Shaping an antibody against ribosomal protein bS6

The starting design is an antibody Fv that sits across loops and helices of small ribosomal subunit protein bS6 from a Chloroflexota bacterium. All structures and binding effects here are computed predictions, not measurements.

Starting design: VH: EVQLVESGGGVVQPGGSLRLSCAASGFTSNVLSSHWVRQAPGKGLEWVSVIISYGNYTYYADSVKGRFSISRDDSKNSLYLQMNSLRTEDTALYYCAKLPLTPTSSGRYRYTNRMVWGQGTTVTVSS VL: QSVLTQPPSASGTPGQRVTISCSGSSSNIGVQYVNWYQQLPGTAPKLLIYSNSNRPSGVPDRFSGSKSGTSASLAISGLQSEDEADYYCAAPDNFSPWVFGGGTKLTVL

Target: MRDYELLYIVHPQVDQEGLTAVIEEVKALIESTGGAVHKVEPWGLRRLAYPIQKVREGQYVLMQIGLDPQGVTEVKRGLKLKELIIRHLIVRMNE

Predicted starting complex, target first:
């Protein structure tokens, strides 16, 4: 199991209950692949570096997670299926 | 009033092709995803394909992967399903479905899985 | 064969309570929201329950949903003749956008 940082951006107009639900769904996705969530850091509403389909800001969430190498592909696929996540990035942490 | 109207269904021989269309009107909020769902005669619902609005990610059921292609034209508020190499088991009523953001009482939005469905268009694949 | 398992039929008399089960797995119902759809003959499916237990506006409170482990349940109390329909459970799966039950035909006797 290796450590990763997962950053994902949730639609800016989603309310707090909706944001909490997305965070719980992402945790469940990671855990369903045998991964672990070590830390969750909501960063709040921030501007995007580039607009995505006229959306200029989003609600940033950082997670520190553990995944097996095969789990990275499955988590990426699951994140693409979550309609409220407008962008995500998974970066392997230094060994 | 939100409406989805499918068209392009018909009768075709095995190996043939059809293109289905879905015209959308009346949506006042962002559409998060657009789907095709089918129902064979006397059978249940089967998810066929999705296009996720952010990222333009497409996904297909294994039964149609490589033969069907989903696309959209935002300028016409239209969703398409190109169906190639049709088989008799593709015979079904094909529904267009779209998932909009749902407004809350606070003036914000949330995800609720509240799909809007069209009435369907019939595809028959027979010799 | 459907990914989610429902009984193919159910029945009850007016005024009774009927439950319809939906059995899934850890990759769908176990970790995802469950919706229920009602389909009257010759019509498109209508959303009945979303996010496990919530009712859209206009759905009577005699319809209720619940989830436990990898299974979900739709309950209809005070059964009425207009409840005769097909009922489908649906959920996202971790690896596909939606999976459906095979449907349950409810007959009101």
């Amino acid at each position: 199991m290796r450590d990763y940082e997962l950053l994902y951006i949730v639609h800016p107009q989603v309310d707090q209950e909706g944001l909490t639900a997305v965070i719980e769904e992402v945790k469940a996705l990671i855990e369903s692949t045998g991964g672990a969530v070590h830390k969750v850091e909501p960063w709040g509403l921030r501007r995007l570096a580039y607009p995505i389909q006229k959306v200029r800001e989003g609600q940033y969430v950082l997670m520190q997670i553990g995944l097996d190498p095969q789990g990275v592909t499955e988590v990426k696929r699951g994140l693409k299926l979550k309609e409220l996540i407008i962008r995500h990035l998974i970066v392997r942490m230094n060994e | 009033e939100v409406q989805l109207v499918e068209s392009g269904g018909g009768v075709v021989q095995p190996g043939g092709s059809l293109r289905l269309s879905c015209a959308a009107s009346g949506f006042t909020s962002n559409v998060l995803s657009s789907h095709w769902v089918r129902q064979a005669p006397g059978k249940g619902l089967e998810w066929v394909s999705v296009i996720i609005s952010y990222g333009n990610y497409t996904y297909y059921a294994d039964s149609v992967k490589g033969r069907f292609s989903i696309s959209r034209d935002d300028s016409k508020n239209s969703l398409y399903l190109q169906m190639n190499s049709l088989r008799t088991e593709d015979t079904a009523l094909y529904y267009c479905a779209k998932l909009p953001l749902t407004p809350t009482s606070s003036g914000r939005y949330r995800y609720t899985n509240r799909m809007v469905w069209g009435q369907g268009t019939t595809v028959t694949v027979s010799s | 064969q459907s990914v989610l398992t429902q009984p193919p039929s159910a029945s009850g008399t007016p005024g009774q309570r009927v439950t319809i089960s939906c059995s899934g797995s850890s990759s769908n119902i176990g970790v995802q929201y469950v919706n229920w759809y009602q389909q009257l003959p010759g019509t498109a499916p209508k959303l009945l329950i979303y996010s496990n237990s919530n009712r859209p506006s206009g759905v009577p409170d005699r319809f209720s949903g619940s989830k436990s482990g990898t299974s979900a349940s739709l309950a209809i109390s005070g059964l009425q003749s207009e409840d005769e329909a097909d009922y489908y459970c649906a959920a996202p799966d971790n690896f596909s956008p939606w999976v459906f039950g095979g449907g349950t035909k409810l007959t009101v006797l």

Numbering runs sequentially along each chain, without an antibody scheme. Binder residues are marked VH or VL, and unmarked residues are the target's. VH covers the target loops around His11, Gln53 and Glu83, while VL leans against the helices bearing Leu29 and Arg77. Each candidate is made from and compared with the reference, the best design so far.

1. VH Leu101 touches His11, while VL Asn94 touches Leu29 and hydrogen-bonds to Ser32. What follows from mutating VH leucine 101 to glycine and VL asparagine 94 to threonine? Computed binding goes down, so the start remains the reference. The glycine makes no lasting contact, and the threonine keeps Leu29 without the hydrogen bond. Either loss could be responsible.

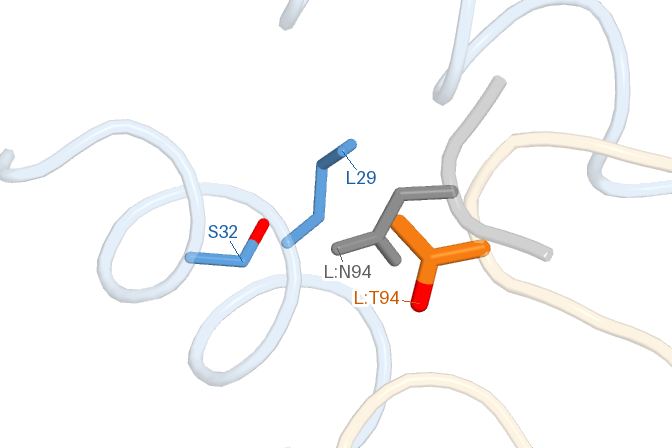
VL asparagine 94 to threonine beside Leu29 and Ser32, with the old side chain gray, the new one orange and target residues blue. Each close-up shows one of several predicted models, with close polar atoms joined by dashes; only those that persist from model to model count as bonds in the text.

2. VH Tyr109 rests on Gln13 and pairs its backbone with those of Gln13 and Asp15. What if VH tyrosine 109 to isoleucine accompanies VL asparagine 94 to phenylalanine, at the Leu29 and Ser32 contact? Computed binding goes up, and both mutations are kept. The isoleucine fits against His11, Gln13 and Val14, retaining the Gln13 backbone bond, although VH Leu101 loosens from His11. The phenylalanine covers Ala28, Leu29 and Ser32. Broader nonpolar contact probably helps, at either site or both.

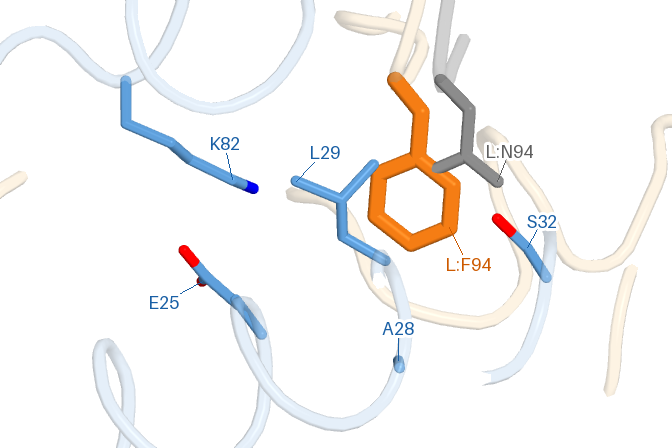
VL asparagine 94 to phenylalanine, with Ala28, Leu29 and Ser32.

3. VH Tyr54 hydrogen-bonds to His11 and nestles among Gln53, Val55 and Ile86; VH Tyr111 bonds to Glu83 and touches Leu84. How do VH tyrosine 54 to tryptophan and VH tyrosine 111 to glutamate fare? They send computed binding down and are dropped. The tryptophan keeps those neighbours and adds target Ile52, but trades the His11 bond for one to the Glu83 backbone. The glutamate lies near Glu25 and Glu83, so charge repulsion is a plausible contributor.

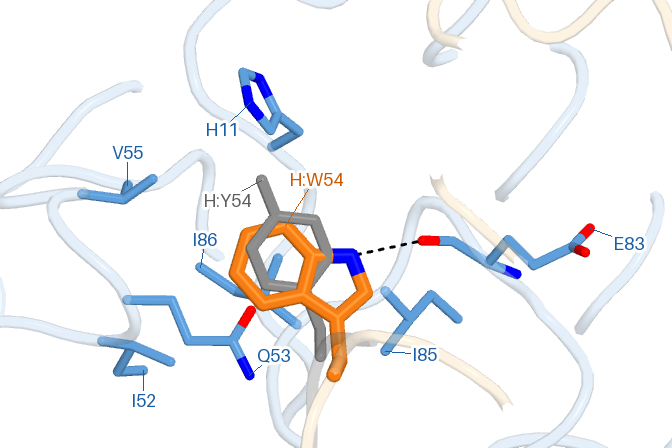
VH tyrosine 54 to tryptophan among His11, Gln53, Val55, Glu83 and Ile86.

4. VH Ser53 hydrogen-bonds to Gln53 through its backbone. What does VH serine 53 to phenylalanine do alone? Computed binding goes up, making this the reference. The backbone bond survives, the ring lies against Gln53, and VH Gly55 gains its own backbone bond to that residue. The ring seems to add contact without disturbing the loop's hold.

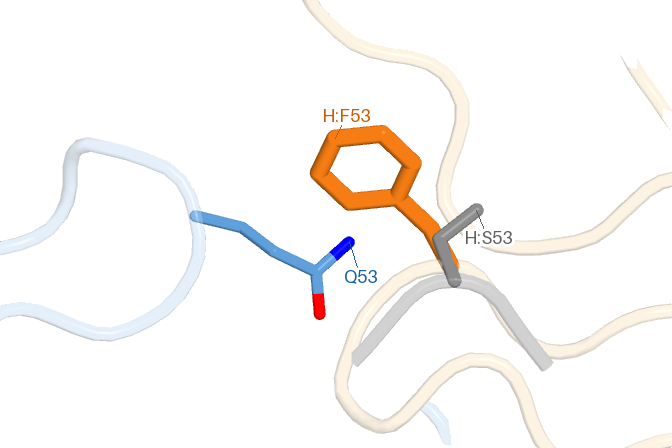
VH serine 53 to phenylalanine next to Gln53.

5. VH Ile52 touches Glu83, VH Gly55 bonds to Gln53, and VH Leu101 grazes His11 and Leu84. What comes of combining isoleucine 52 to leucine, glycine 55 to serine and leucine 101 to phenylalanine, all in VH? Computed binding holds about level, and the reference stays. The new leucine adds Leu81 and the phenylalanine meets His11, while the serine gives up the Gln53 bond and only brushes Lys80. Gains and losses may cancel.

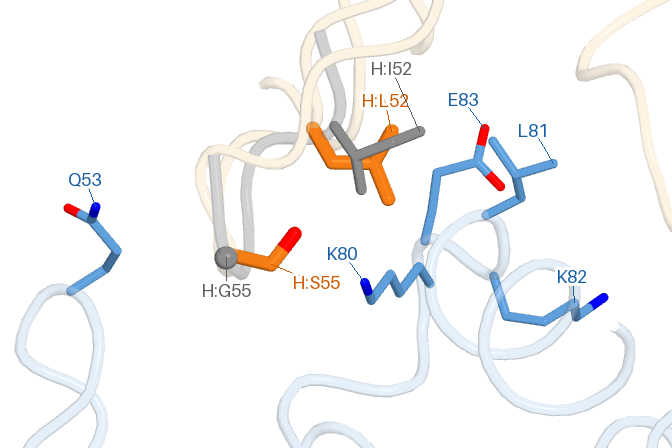
VH isoleucine 52 to leucine and VH glycine 55 to serine, near Gln53, Lys80, Leu81 and Glu83.

6. What about just VH isoleucine 52 to leucine, at Glu83, and VH leucine 101 to phenylalanine, near His11 and Leu84? Computed binding goes down sharply, and the pair is discarded. The new leucine again adds Leu81, and the ring meets His11 and Leu84, but VH Gly55 loses Gln53, VH Tyr59 loses its packing against Arg77, and VH Ile109 loses His11. Comparison with candidate 5 suggests that VH Ser55 helps in this setting, though its faint contact does not explain why.

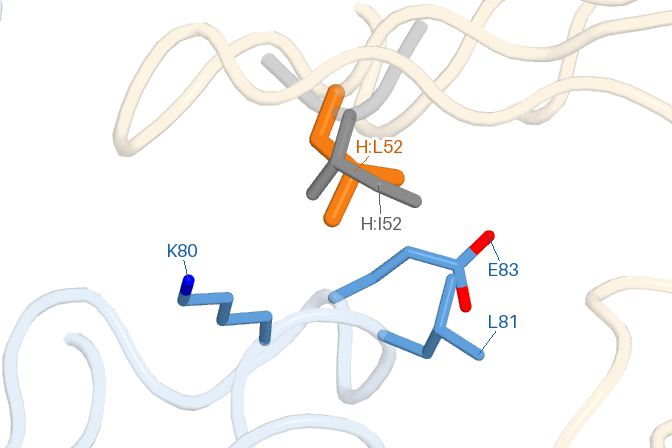
VH isoleucine 52 to leucine beside Lys80, Leu81 and Glu83.

7. How does VH isoleucine 52 to leucine, at the Glu83 contact, behave by itself? Computed binding goes down, so isoleucine stays. Leucine reaches Leu81 too, but backbone bonds from VH Gly55 to Gln53 and VH Ile109 to Asp15 disappear. Isoleucine, which branches closer to the backbone, may seat the loop better.

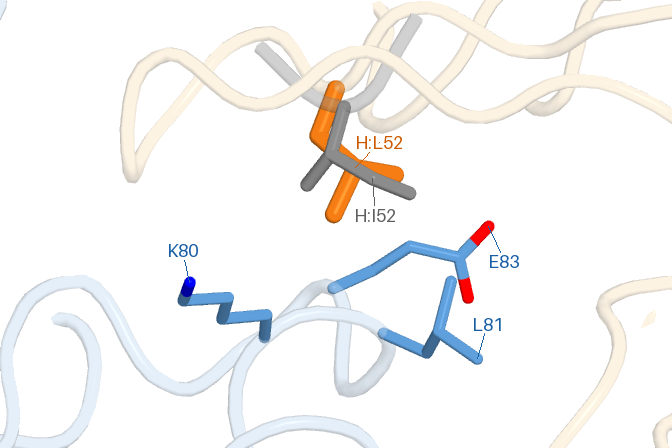
VH isoleucine 52 to leucine alone, with Lys80, Leu81 and Glu83.

8. VH Phe53 lies against Gln53, VH Arg110 forms salt bridges with Asp15 and Glu17, and VL Pro97 touches Leu81. What happens with VH phenylalanine 53 to tyrosine, VH arginine 110 to serine and VL proline 97 to arginine? Computed binding goes far down, and none is kept. The tyrosine only skims Gln53, the serine scarcely reaches Asp15, and the new arginine finds no stable partner. The missing salt bridges probably matter, but all three sites lose contact together.

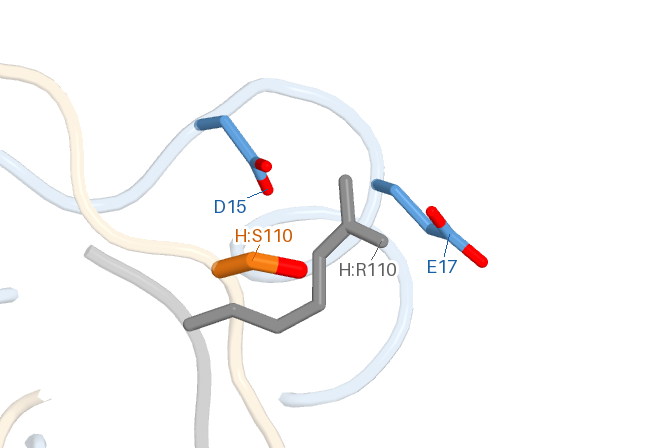
VH arginine 110 to serine opposite Asp15 and Glu17.

9. VH Ser33 hydrogen-bonds to Glu83, VL Val31 touches Ala28, and VL Phe94 covers Ala28, Leu29 and Ser32. Where do VH serine 33 to glycine, VL valine 31 to glycine and VL phenylalanine 94 to tyrosine lead? They take computed binding steeply down, leaving the reference unchanged. The glycines hardly reach the target, while the tyrosine leaves Ala28, touches Leu29 and Thr33, and bonds to Ser32. Lost side chains and floppier loops could explain this, but the tyrosine may share the blame.

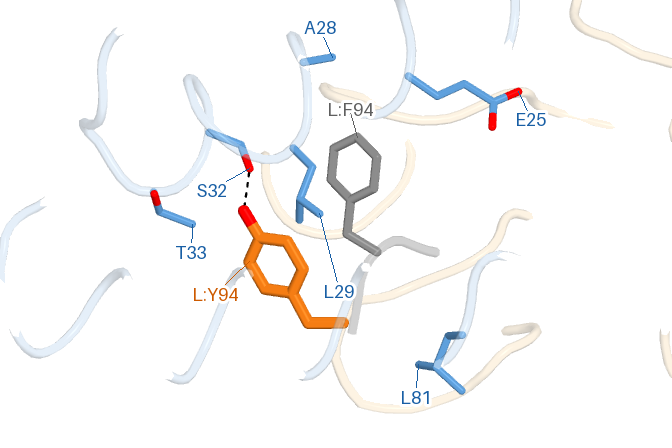
VL phenylalanine 94 to tyrosine, with Ala28, Leu29, Ser32 and Thr33.

10. VH Gly55 bonds to Gln53, VH Leu101 grazes His11 and Leu84, and VL Pro92 has no consistent partner. What results from VH glycine 55 to serine, VH leucine 101 to phenylalanine and VL proline 92 to lysine? Computed binding goes up, and all three enter the reference. The lysine forms a salt bridge with Glu83, the phenylalanine meets His11, and the serine brushes Lys80. Charge pairing is a likely contributor, but candidate 5 differs at both VL 92 and VH 52, so the lysine's share is uncertain.

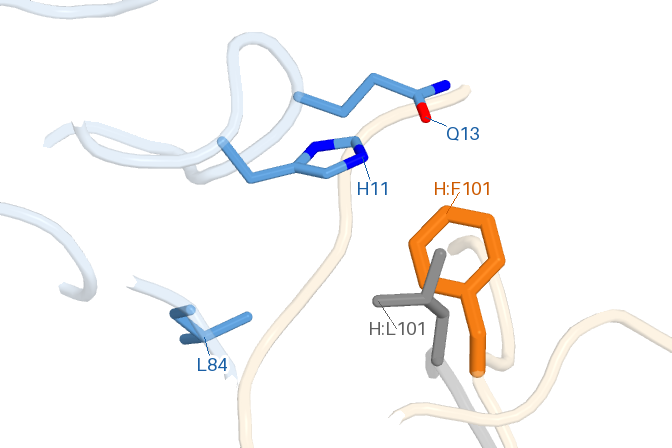
VH leucine 101 to phenylalanine near His11, Gln13 and Leu84.

11. VL Phe95 contacts Leu29, Glu74 and Arg77. What is the effect of VL phenylalanine 95 to tryptophan? Computed binding barely moves, and phenylalanine stays. Tryptophan keeps Leu29 and Arg77 and exchanges packing against Glu74 for a bond to its backbone, apparently an even trade.

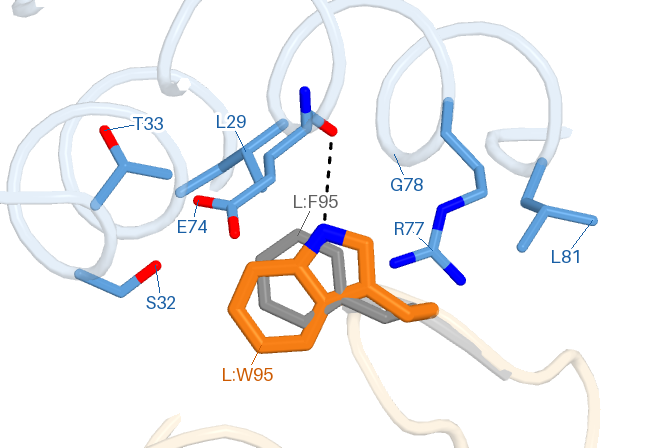
VL phenylalanine 95 to tryptophan among Leu29, Glu74 and Arg77.

12. VH Tyr57 rests on Lys80 and Leu81, VH Arg108 on Gln13 and Asp15, and VL Phe94 on Ala28, Leu29 and Ser32. How does the design respond to VH tyrosine 57 to glutamate, VH arginine 108 to alanine and VL phenylalanine 94 to valine? Computed binding goes down heavily, and the reference stands. The glutamate makes a salt bridge with Lys80 but leaves Leu81, the alanine nearly loses contact, and the valine reaches only Leu29. The new charge pair seems unable to repay so much lost packing.

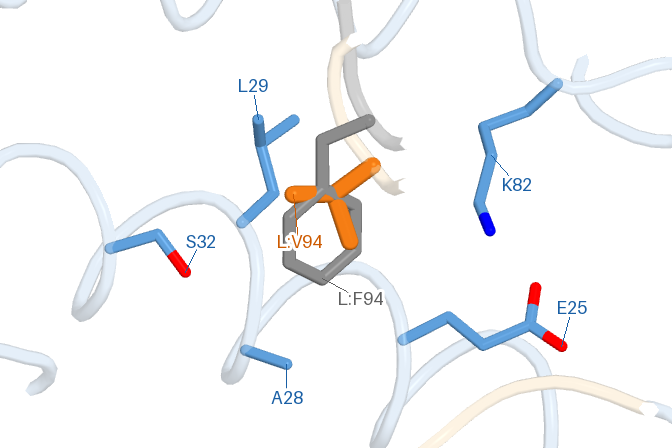
VL phenylalanine 94 to valine beside Ala28, Leu29 and Ser32.

13. VH Tyr57 and VL Phe94 sit as before, and VH Arg110 pairs with Asp15 and Glu17. What of VH tyrosine 57 to lysine, VH arginine 110 to aspartate and VL phenylalanine 94 to glutamate? These drive computed binding far down and are dropped. The lysine sits near the like-charged Lys80, and the aspartate has no regular contact. The glutamate touches Leu29 and pairs with Lys82, but repulsion, lost salt bridges and reduced packing probably outweigh that.

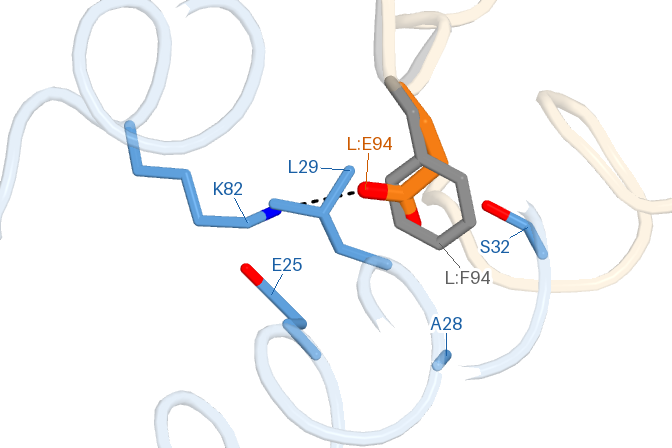
VL phenylalanine 94 to glutamate, with Ala28, Leu29, Ser32 and Lys82.

14. VH Leu32 touches Glu83 and Leu84, VH Phe53 holds Gln53, and VL Phe94 spans Ala28, Leu29 and Ser32. What do VH leucine 32 to methionine, VH phenylalanine 53 to leucine and VL phenylalanine 94 to leucine bring? Computed binding is essentially unchanged, so the reference remains. The new side chains touch only Glu83, Gln53 and Leu29, respectively. However, VH Ser55 gains a bond to the Lys80 backbone and VH Tyr57 reaches Arg77, which may compensate.

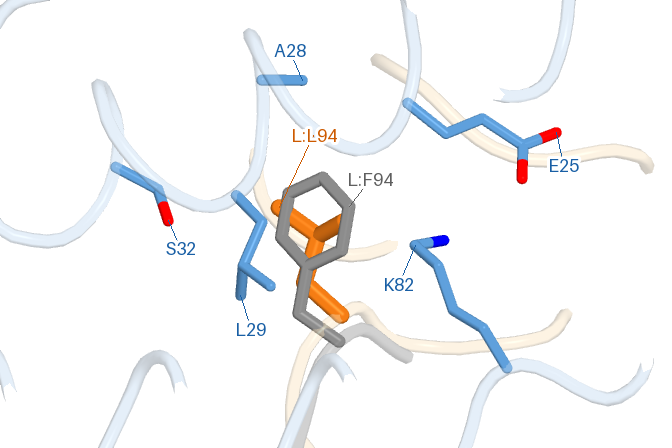
VL phenylalanine 94 to leucine near Ala28, Leu29 and Ser32.

15. VH Tyr54 bonds to His11 amid Gln53, Val55 and Ile86, and VL Lys92 pairs with Glu83. What follows from VH tyrosine 54 to isoleucine and VL lysine 92 to histidine? Computed binding goes down, and neither is kept. The isoleucine retains only Val55 and Ile86, while histidine, shorter and mostly neutral, hardly reaches Glu83. Losses at either site could account for the drop.

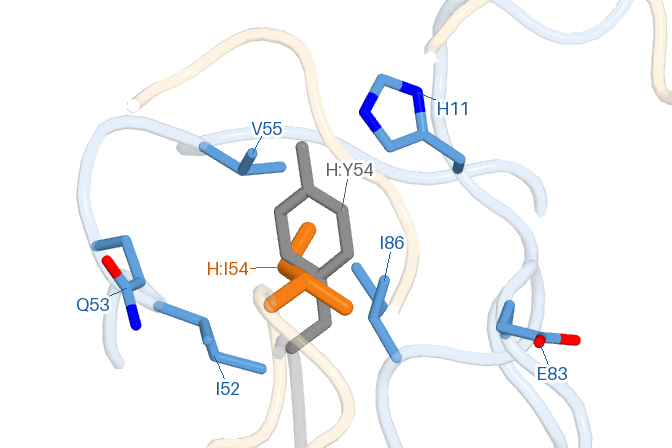
VH tyrosine 54 to isoleucine among His11, Gln53, Val55 and Ile86.

The best design overall is candidate 10, with a confidently modelled interface and computed binding far above the start. It carries VH Phe53, VH Ser55, VH Phe101, VH Ile109, VL Lys92 and VL Phe94.

Final design: VH: EVQLVESGGGVVQPGGSLRLSCAASGFTSNVLSSHWVRQAPGKGLEWVSVIIFYSNYTYYADSVKGRFSISRDDSKNSLYLQMNSLRTEDTALYYCAKLPFTPTSSGRIRYTNRMVWGQGTTVTVSS VL: QSVLTQPPSASGTPGQRVTISCSGSSSNIGVQYVNWYQQLPGTAPKLLIYSNSNRPSGVPDRFSGSKSGTSASLAISGLQSEDEADYYCAAKDFFSPWVFGGGTKLTVL

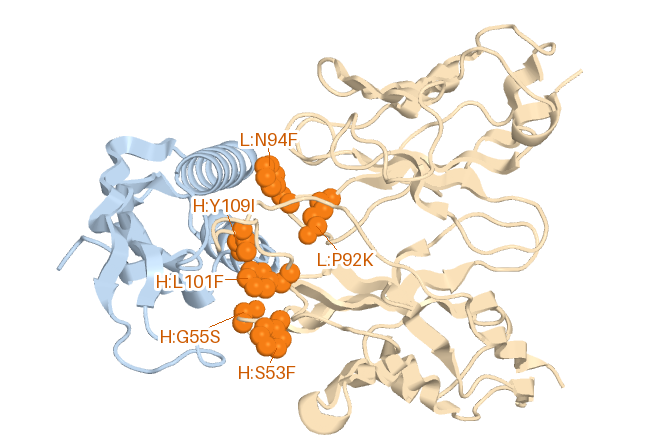
The whole final complex, with the target pale blue, the binder pale orange and side chains that differ from the start as orange spheres.

Against this target, the predictions favor positive charge facing acidic residues: VL Lys92 at Glu83, and VH Arg110 at Asp15 and Glu17. They also favor keeping hydroxyl groups, with VH Ser33 and VH Tyr111 bonding to Glu83 and VH Tyr54 to His11. Substantial hydrophobic side chains carry much of the rest: VH Phe53 at Gln53, VH Tyr57 at Lys80 and Leu81, VH Ile109 by His11 and Val14, and VL Phe94 at Leu29. Leucine appears tolerable at VH 53 and VL 94, as does tryptophan at VL 95.

The predictions argue against leucine at VH 52, like charges near Glu83 or Lys80, and trimming contact residues to glycine or alanine. The preferences at VH 52 and for phenylalanine over serine at VH 53 rest on single mutations; most others come from combinations and are less certain.